# A helical minibinder against a bacterial peptidylprolyl isomerase

The target was a bacterial peptidylprolyl isomerase, a type of enzyme that speeds the cis–trans interconversion of peptide bonds preceding proline. The site was a patch of strands bordered by loops and helices.

Target sequence: MSQVRASHILLMYKGSMRSTATRSKDEALQQITDLKSQIDSGADFADLARKHSDCPSSRSGGDLGSFGKGQMVKPFEDATYSMEVGHTSGIVETDFGYHLIQRTG

Starting binder, 81 residues: DEQRRRDAEILYRVFSRRSRREILRLIRRAIRRAETDEDRRLLRRLLRAVRNISRRARDYPLMQAAVRYARLAKYFARYAQ

Predicted structure:
């Protein structure tokens, strides 16, 4: 059972799981799309996570550490296991909101 | 999926108020009381997931687990007060 390591940026929206965010779902999608474009253009993932992520992991540049199968919600798990180390995912939606995921291990 | 969200909130409320050791004890009790073999199997997966959560930044992994295993909320609802 292999472990992976990942960092992420999470944008919650009004109505997503445990959200206090006031942005709409459409606004969250627009904003996470913009962040993806910035990363694709060379912006530092951890800096963007510290600045924008709604997850407490923002304090650590989005770092979630290592995890195995069965620990994270399925869309997040599937995206992480399907990509190469060093790569950033496309936009992933979970019950929490929209994510960008960077696999780091 | 309003019921799944409600179940996840129940599970998270129970887990977030307790230490990892206490959470594991509740899960082991649920395993003994599992109504089906499938529930028992899923409870064992939940046990493993909680055991592997980092102490340093556990809140988000606990919520992730609560969402993933929301169907098991019935085994924990009595502890949600």
């Amino acid at each position: 059972m292999s472990q992976v390591r990942a960092s992420h940026i999470l944008l919650m929206y009004k109505g997503s799981m445990r959200s206090t965010a006031t942005r709409s779902k459409d606004e969250a999608l627009q904003q996470i799309t913009d962040l993806k474009s910035q990363i694709d253009s060379g912006a530092d993932f951890a800096d963007l996570a510290r600045k924008h992520s709604d997850c407490p992991s923002s304090r650590s540049g989005g770092d979630l550490g290592s995890f195995g199968k069965g620990q994270m919600v399925k869309p997040f798990e599937d995206a992480t296991y399907s990509m190469e180390v060093g790569h950033t995912s496309g936009i992933v939606e979970t019950d929490f909101g929209y994510h960008l995921i960077q696999r780091t291990g | 999926d309003e019921q799944r969200r409600r179940d996840a909130e129940i599970l998270y409320r129970v887990f977030s108020r307790r230490s990892r050791r206490e959470i594991l004890r509740l899960i082991r009790r649920a395993i003994r009381r599992a109504e089906t073999d499938e529930d028992r199997r899923l409870l064992r997966r939940l046990l493993r997931a909680v055991r592997n959560i980092s102490r340093r930044a556990r809140d988000y992994p606990l919520m992730q687990a609560a969402v993933r295993y929301a169907r098991l909320a019935k085994y924990f609802a009595r502890y949600a007060q």

The target's strands contributed His8 and Leu64, with Cys55, Met72, Val73 and Phe96 in neighboring loops. Met17, Arg18 and Asp95 lined one rim, and Gly70, Gln71 and Glu77 another. The binder laid helix 4 across the middle, flanked by helices 1 and 3.

All structures were predicted, and every statement about binding was derived from those models, without measurement. Each round mutated the best design so far and was judged against it. Mutated residues always belong to the binder, and the partners they touch to the target.

## The rims of the site

Round 1 combined E9K/R48M/R68L. Glu9 had rested on Met17 and formed a salt bridge with Arg18, while Arg48 only grazed Met1. Arg68 had lain against Gly70 and Val73, hydrogen-bonded to the Met72 backbone and paired with Glu77. Predicted binding was reduced, and the variant could not be placed reliably. Neither salt bridge could survive these substitutions, a plausible cause of the loss.

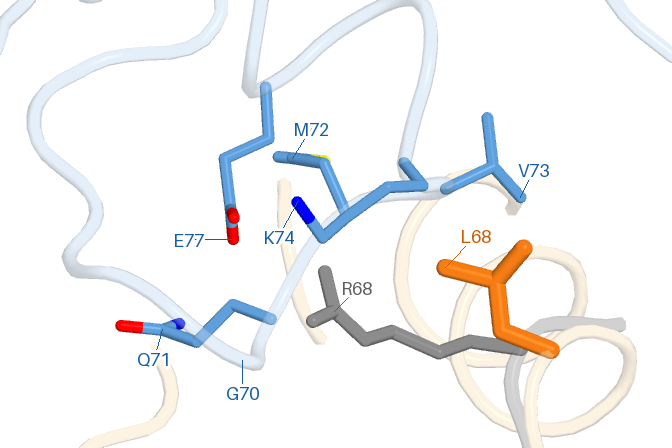
R68L, laid onto the earlier pose near target Gly70, Met72 and Glu77, with the old side chain gray, the new one orange and target residues blue. Throughout, dashed lines are the polar contacts of just the one model drawn; only those that persist from model to model count as bonds in the text.

Round 2 tried Y12F/M63V/R68Y. Tyr12 had leaned on Arg18, Met63 on Arg18 and Phe96, and Arg68 again held its links to Met72 and Glu77. Predicted affinity was lower, with no dependable binding geometry. Tyrosine lacks arginine's charge and valine lacks methionine's reach, so either may have contributed.

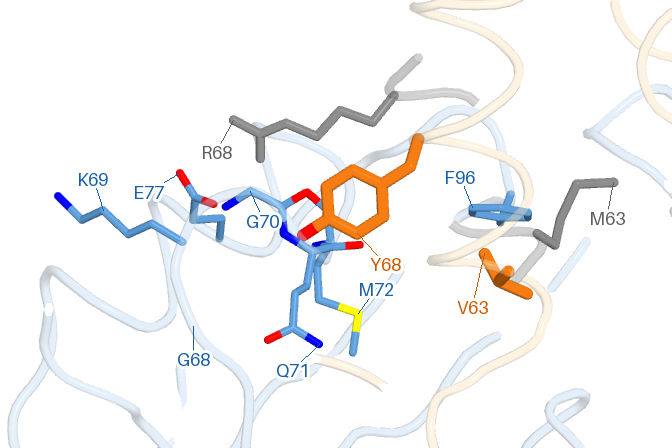
R68Y and M63V, laid onto the earlier pose near target Met72, Glu77 and Phe96.

In round 3, A49L alone enlarged a helix 3 residue that sat against Gln71. It was predicted to be harmful, and the model settled on no clear arrangement. The gap beside Gln71 may have been too narrow for leucine.

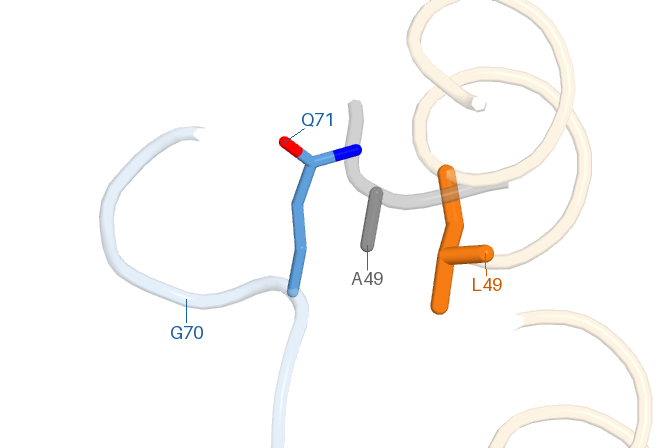
A49L beside target Gly70 and Gln71.

Round 4 introduced R4Q/E9V/A65I. Arg4 had paired with Asp95 and Glu9 with Arg18, while Ala65 just brushed Gln71. The result was a predicted loss, with the binder's position uncertain. Removing complementary charges from this rim was a likely cause, though added bulk at position 65 could not be excluded.

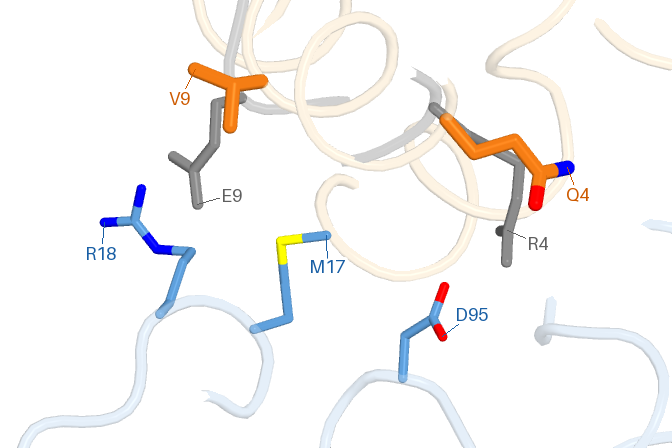
E9V and R4Q near target Met17, Arg18 and Asp95.

## Helix 4 and the central pocket

Round 5 made N52D/Y60F/R68K. Asn52 had lightly touched Gln71, Tyr60 had nestled among His8, Cys55, Leu64 and Phe96, and Arg68 had bridged to Met72 and Glu77. The set was predicted to destabilize the complex and gave no trustworthy pose. Lysine keeps the charge but cannot reproduce arginine's spread of hydrogen-bond donors, one possible explanation among several.

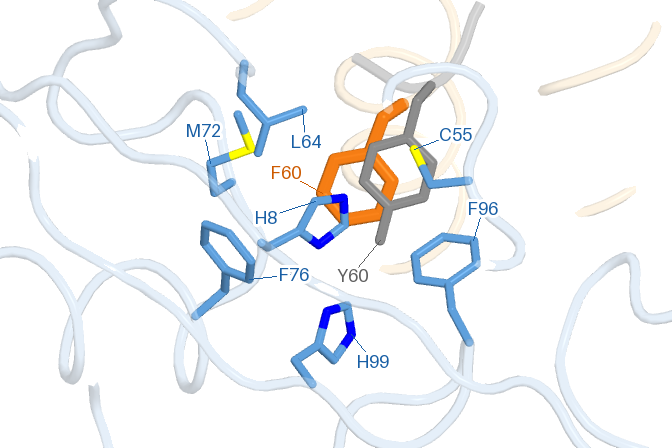
Y60F among target His8, Cys55, Leu64 and Phe96.

Round 6 changed Asn52, at the edge of Gln71, and the pocket residue Tyr60 with N52H/Y60L. Predicted binding was again reduced, and the docking remained unresolved. Leucine may have filled the pocket less well than a ring, although the histidine's effect was not separable.

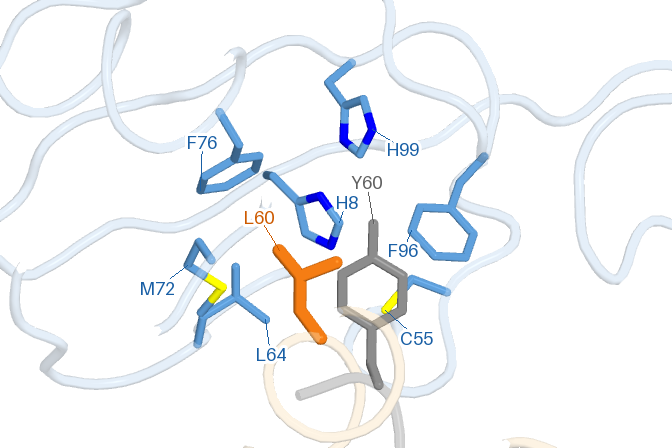
Y60L among target His8, Leu64, Phe76 and Phe96.

Round 7 tested Q64I. The binder's Gln64 had contacted Met72, Val73 and Phe96 and hydrogen-bonded to the Val73 backbone. Predicted affinity fell, and no convincing complex emerged. Isoleucine offers no side-chain hydrogen bond, and its branching close to the helix may have crowded the target.

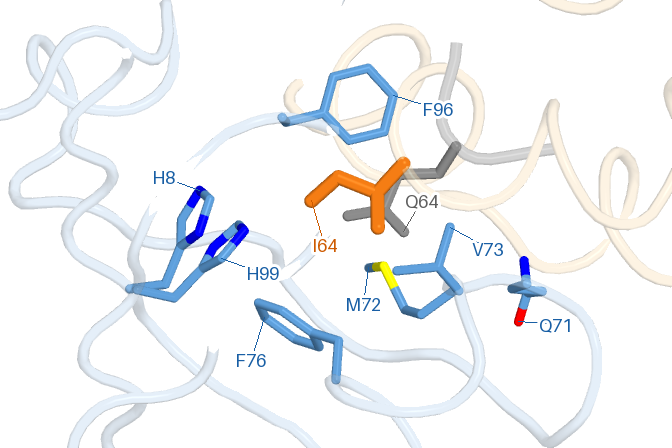
Q64I near target Met72, Val73 and Phe96.

Round 8 paired Y60F/Q64S, changing both the ring beside His8 and the glutamine bonded to Val73. Predicted binding was greatly improved, and this became the best design so far. Phe60 kept His8, Leu64 and Phe96, left Cys55, and reached Met72, Phe76 and His99. Ser64 touched only Met72. Elsewhere, the binder's Ala57 met target Leu64, and its Arg5 bonded to the Ser16 backbone.

Losing the hydroxyl and shrinking a neighbor probably let the ring settle deeper into a largely nonpolar pocket. Neither mutation was tested alone, and Y60F had been part of a predicted loss in round 5, so the credit belonged to the pair.

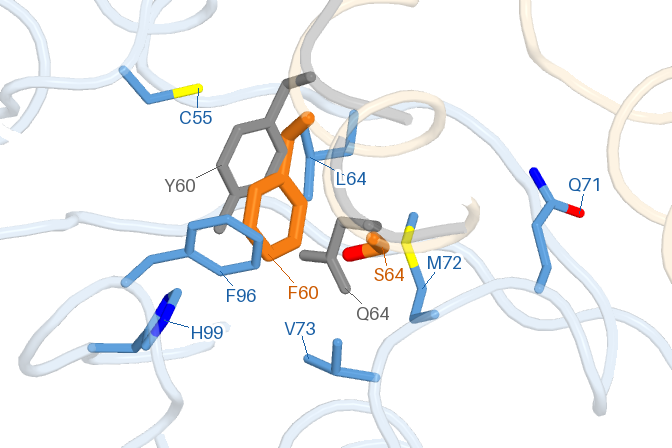
Y60F and Q64S with target Leu64, Met72, Val73, Phe96 and His99.

## Helix 4 and its flanks

Round 9 placed R78P near the binder's C-terminus, where arginine had no lasting contact with the target. Predicted binding was essentially unchanged, and the mutation was not kept. Proline made no lasting contact either, and the bond from binder Arg5 to Ser16 disappeared. So late in the helix, proline probably disturbed little that mattered.

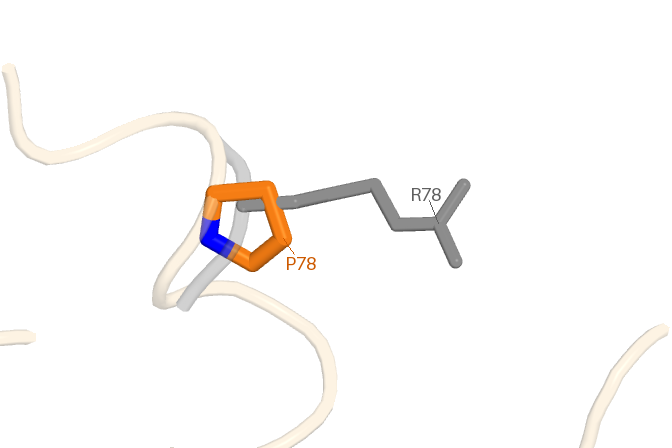
R78P, with no target residue close enough to be drawn.

Round 10 applied A57L to the alanine resting on target Leu64. This was predicted to be harmful. Leucine still touched Leu64 but found no new partner. The bond from binder Arg5 to Ser16 vanished, as it had without penalty in round 9, so the contacts did not explain the loss.

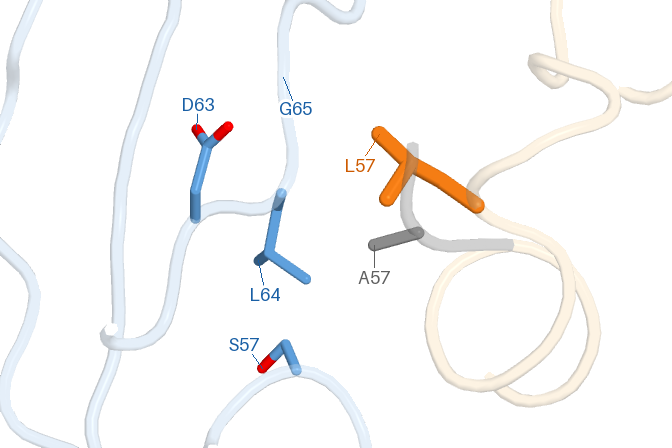
A57L beside target Asp63, Leu64 and Gly65.

Round 11 used F60K/R68K, replacing the ring in the pocket and the arginine linked to Gly70, Met72 and Glu77. Predicted affinity was far lower, and the binder had no well-defined placement. Burying a charge among nonpolar side chains is costly and was the likeliest reason, though position 68 also changed.

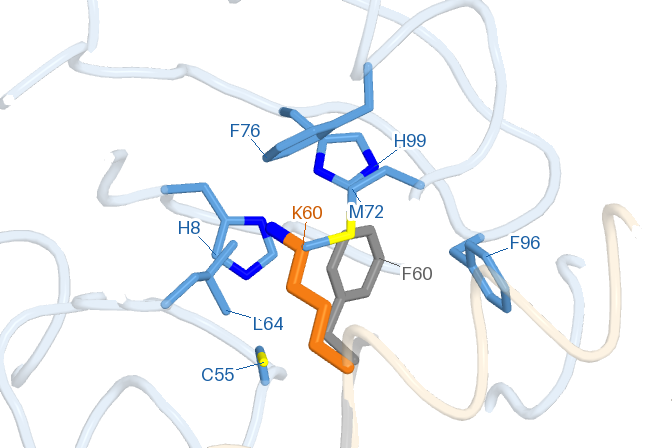
F60K, laid onto the earlier pose among target Leu64, Met72, Phe76 and Phe96.

Round 12 brought R5S/I53E. The binder's Arg5 had lain along Met17 and bonded to the backbones of Gly15 and Ser16, whereas Ile53 only skimmed Gln71. A large predicted loss followed, without a credible pose. Serine was presumably too short to reach that loop, and the new charge at position 53 may have added a penalty.

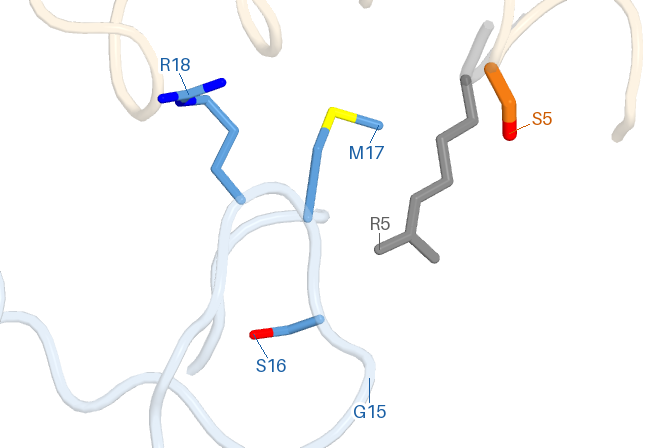
R5S, laid onto the earlier pose beside target Gly15, Ser16 and Met17.

Round 13 made M63D/R68V, altering the methionine against Arg18 and Phe96 and the arginine paired with Glu77. These were predicted to destabilize the complex severely, and its geometry was left undetermined. Aspartate would put a charge against Phe96, while valine could make none of arginine's polar links; either could account for it.

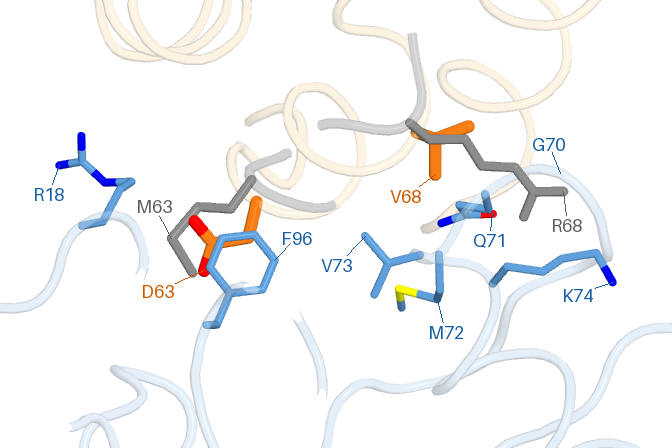
R68V and M63D, laid onto the earlier pose near target Arg18, Met72 and Phe96.

## The first turns of helix 4

In round 14, P61Y replaced a proline that touched Met72. It was predicted to be helpful and was carried forward. Tyr61 lay against Phe67 and Met72 and hydrogen-bonded to the backbones of target Leu64 and Ser66. The backbones of binder Ala49 and Asn52 also bonded to Gln71, and Phe60 regained Cys55, while binder Asp59 left Pro56. The larger side chain probably covered surface that proline could not reach.

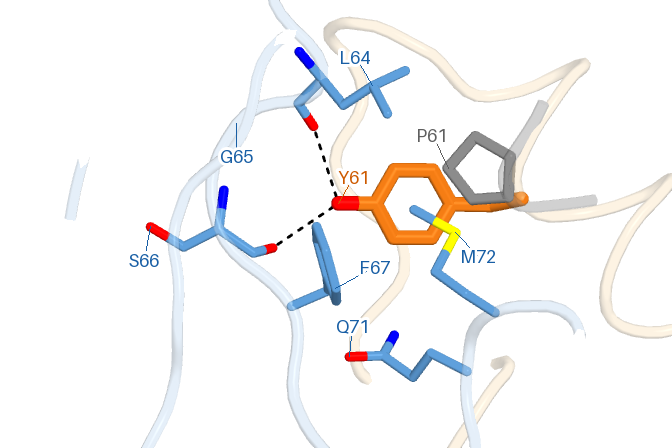
P61Y near target Leu64, Ser66, Phe67 and Met72.

Round 15 tried R4L/R56W. Arg4 had no persistent partner in this design; Arg56 formed a salt bridge with Asp63 but also lay near the like charge of the target's Arg5. Predicted binding was reduced. Leu4 remained unengaged, and Trp56 merely grazed target Ser60 and Asp63. The bulky ring seemed to surrender the salt bridge without gaining useful packing.

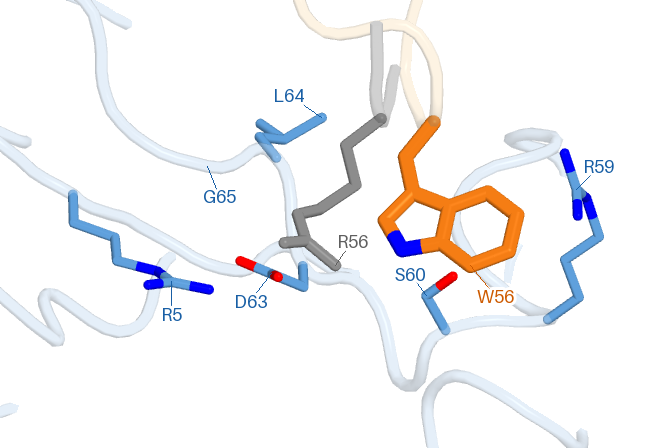
R56W near target Arg5, Ser60 and Asp63.

Round 16 combined L26F/R56A/Y61F. Leu26 had no regular target contact, Arg56 sat between Asp63 and the target's Arg5, and Tyr61 bonded to the Leu64 and Ser66 backbones. Predicted affinity was higher, making this the best design so far. Phe26 stayed off the interface, Ala56 tucked against Leu64, and Phe61 shifted onto Gln71. Binder Ser64 gained packing on Val73 and Asp59 returned to Pro56, while Met63 left Arg18 and helix 3 lost some contact with Gln71.

Alanine may have relieved charge repulsion while fitting where tryptophan had not, but no mutation was isolated. The tyrosine's hydrogen bonds were evidently dispensable in this combination.

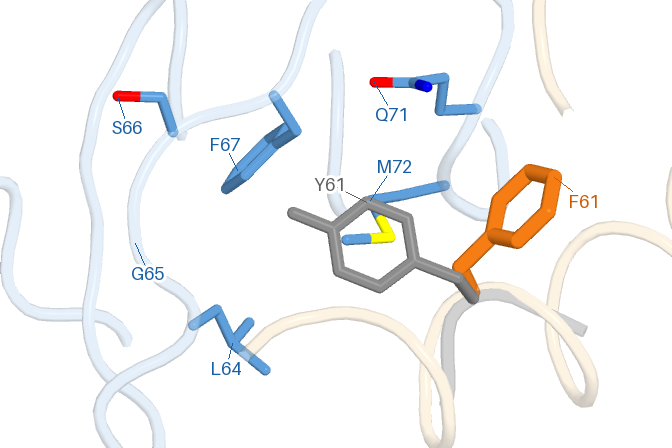
Y61F near target Phe67, Gln71 and Met72.

Round 17 introduced R4Y/A57Y. Arg4 was once more paired with Asp95, and Ala57 rested on Leu64. The pair brought a large predicted loss. Tyr4 hydrogen-bonded to Asp95, and Tyr57 turned toward target Pro56 and Ser57, bonding to Ser60. Binder Ala56 lost Leu64 and Phe60 lost Phe76, suggesting that added bulk had displaced the helix, though the missing salt bridge may also have counted.

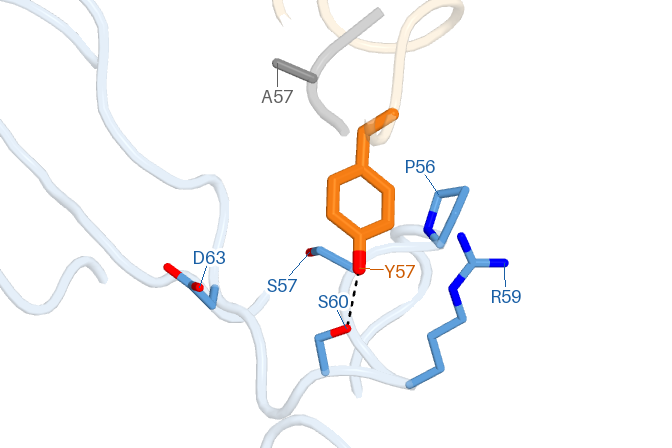
A57Y near target Pro56, Ser57 and Ser60, with the old binder laid onto the new pose.

Round 18 trimmed a loop residue that brushed Gln71, using I53V. It was predicted to be harmless but offered no clear gain and was not adopted. Valine touched Gln71 just as lightly, and binder Ala49 regained packing there. This peripheral position apparently tolerated a slightly smaller nonpolar group.

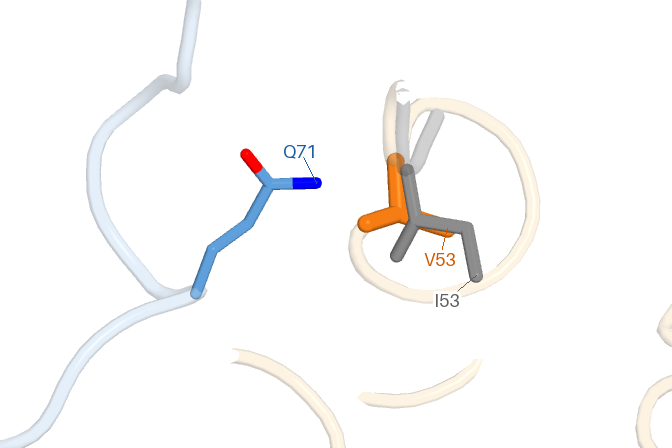
I53V beside target Gln71.

Round 19 tested M63Y, where methionine lay on Phe96. Predicted binding was sharply reduced. Tyr63 reached Met17 and Arg18 as well as Phe96, and the binder formed new hydrogen bonds to Gln71 and target Leu64. However, Asp59 lost Pro56, Phe61 lost Gln71, and Ser64 lost the backbone bond to Val73 that it had acquired. The rigid ring probably shifted helix 4, which the extra contacts could not offset.

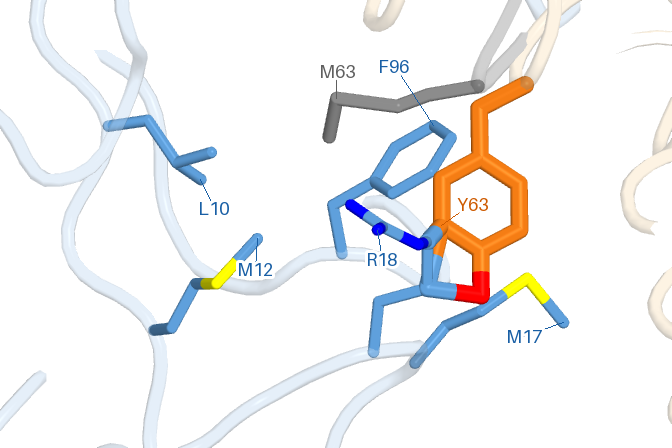
M63Y near target Met17, Arg18 and Phe96.

## What the target wants from a binder

The best design overall came from round 16 and carried L26F/R56A/Y60F/P61F/Q64S. Its predicted binding was greatly improved over the start, and its interface was modelled with confidence.

Final sequence: DEQRRRDAEILYRVFSRRSRREILRFIRRAIRRAETDEDRRLLRRLLRAVRNISRAARDFFLMSAAVRYARLAKYFARYAQ

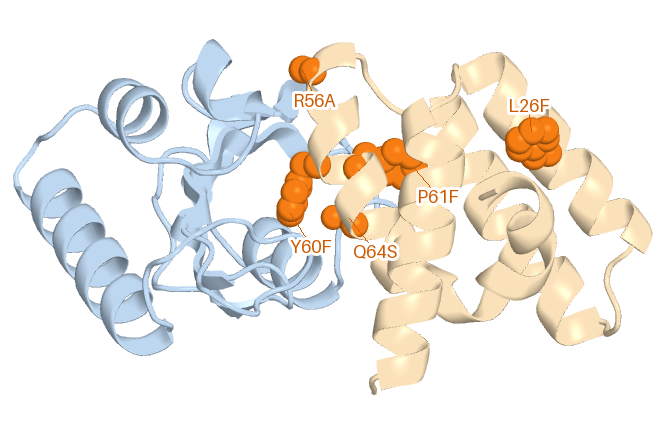
The final complex, with the target pale blue, the binder pale orange and side chains that differ from the start as orange spheres.

The predictions favored an interface carried by helix 4. Binder Phe60 filled the pocket of target His8, Cys55, Leu64, Met72, Phe76, Phe96 and His99, accompanied by a small, polar Ser64 bonded to the Val73 backbone. Position 61 suited an aromatic ring, positions 56 and 57 suited alanine against target Leu64, and position 63 suited a flexible methionine on Phe96, beside the binder's Val67.

At the rims, the favored design retained Arg68 for Glu77 and the Met72 backbone, Arg5 for the Gly15 loop, and Arg4 for Asp95. Every variant replacing one of these arginines had lower predicted affinity, although each also carried other mutations.

The predictions argued against bulk at binder positions 49, 56, 57 and 63, isoleucine at 64, and charge at 60 or 63, with the firmest evidence from the single mutations at 49, 57, 63 and 64. They favored a closely seated helix over larger side chains that merely reached more of the surface.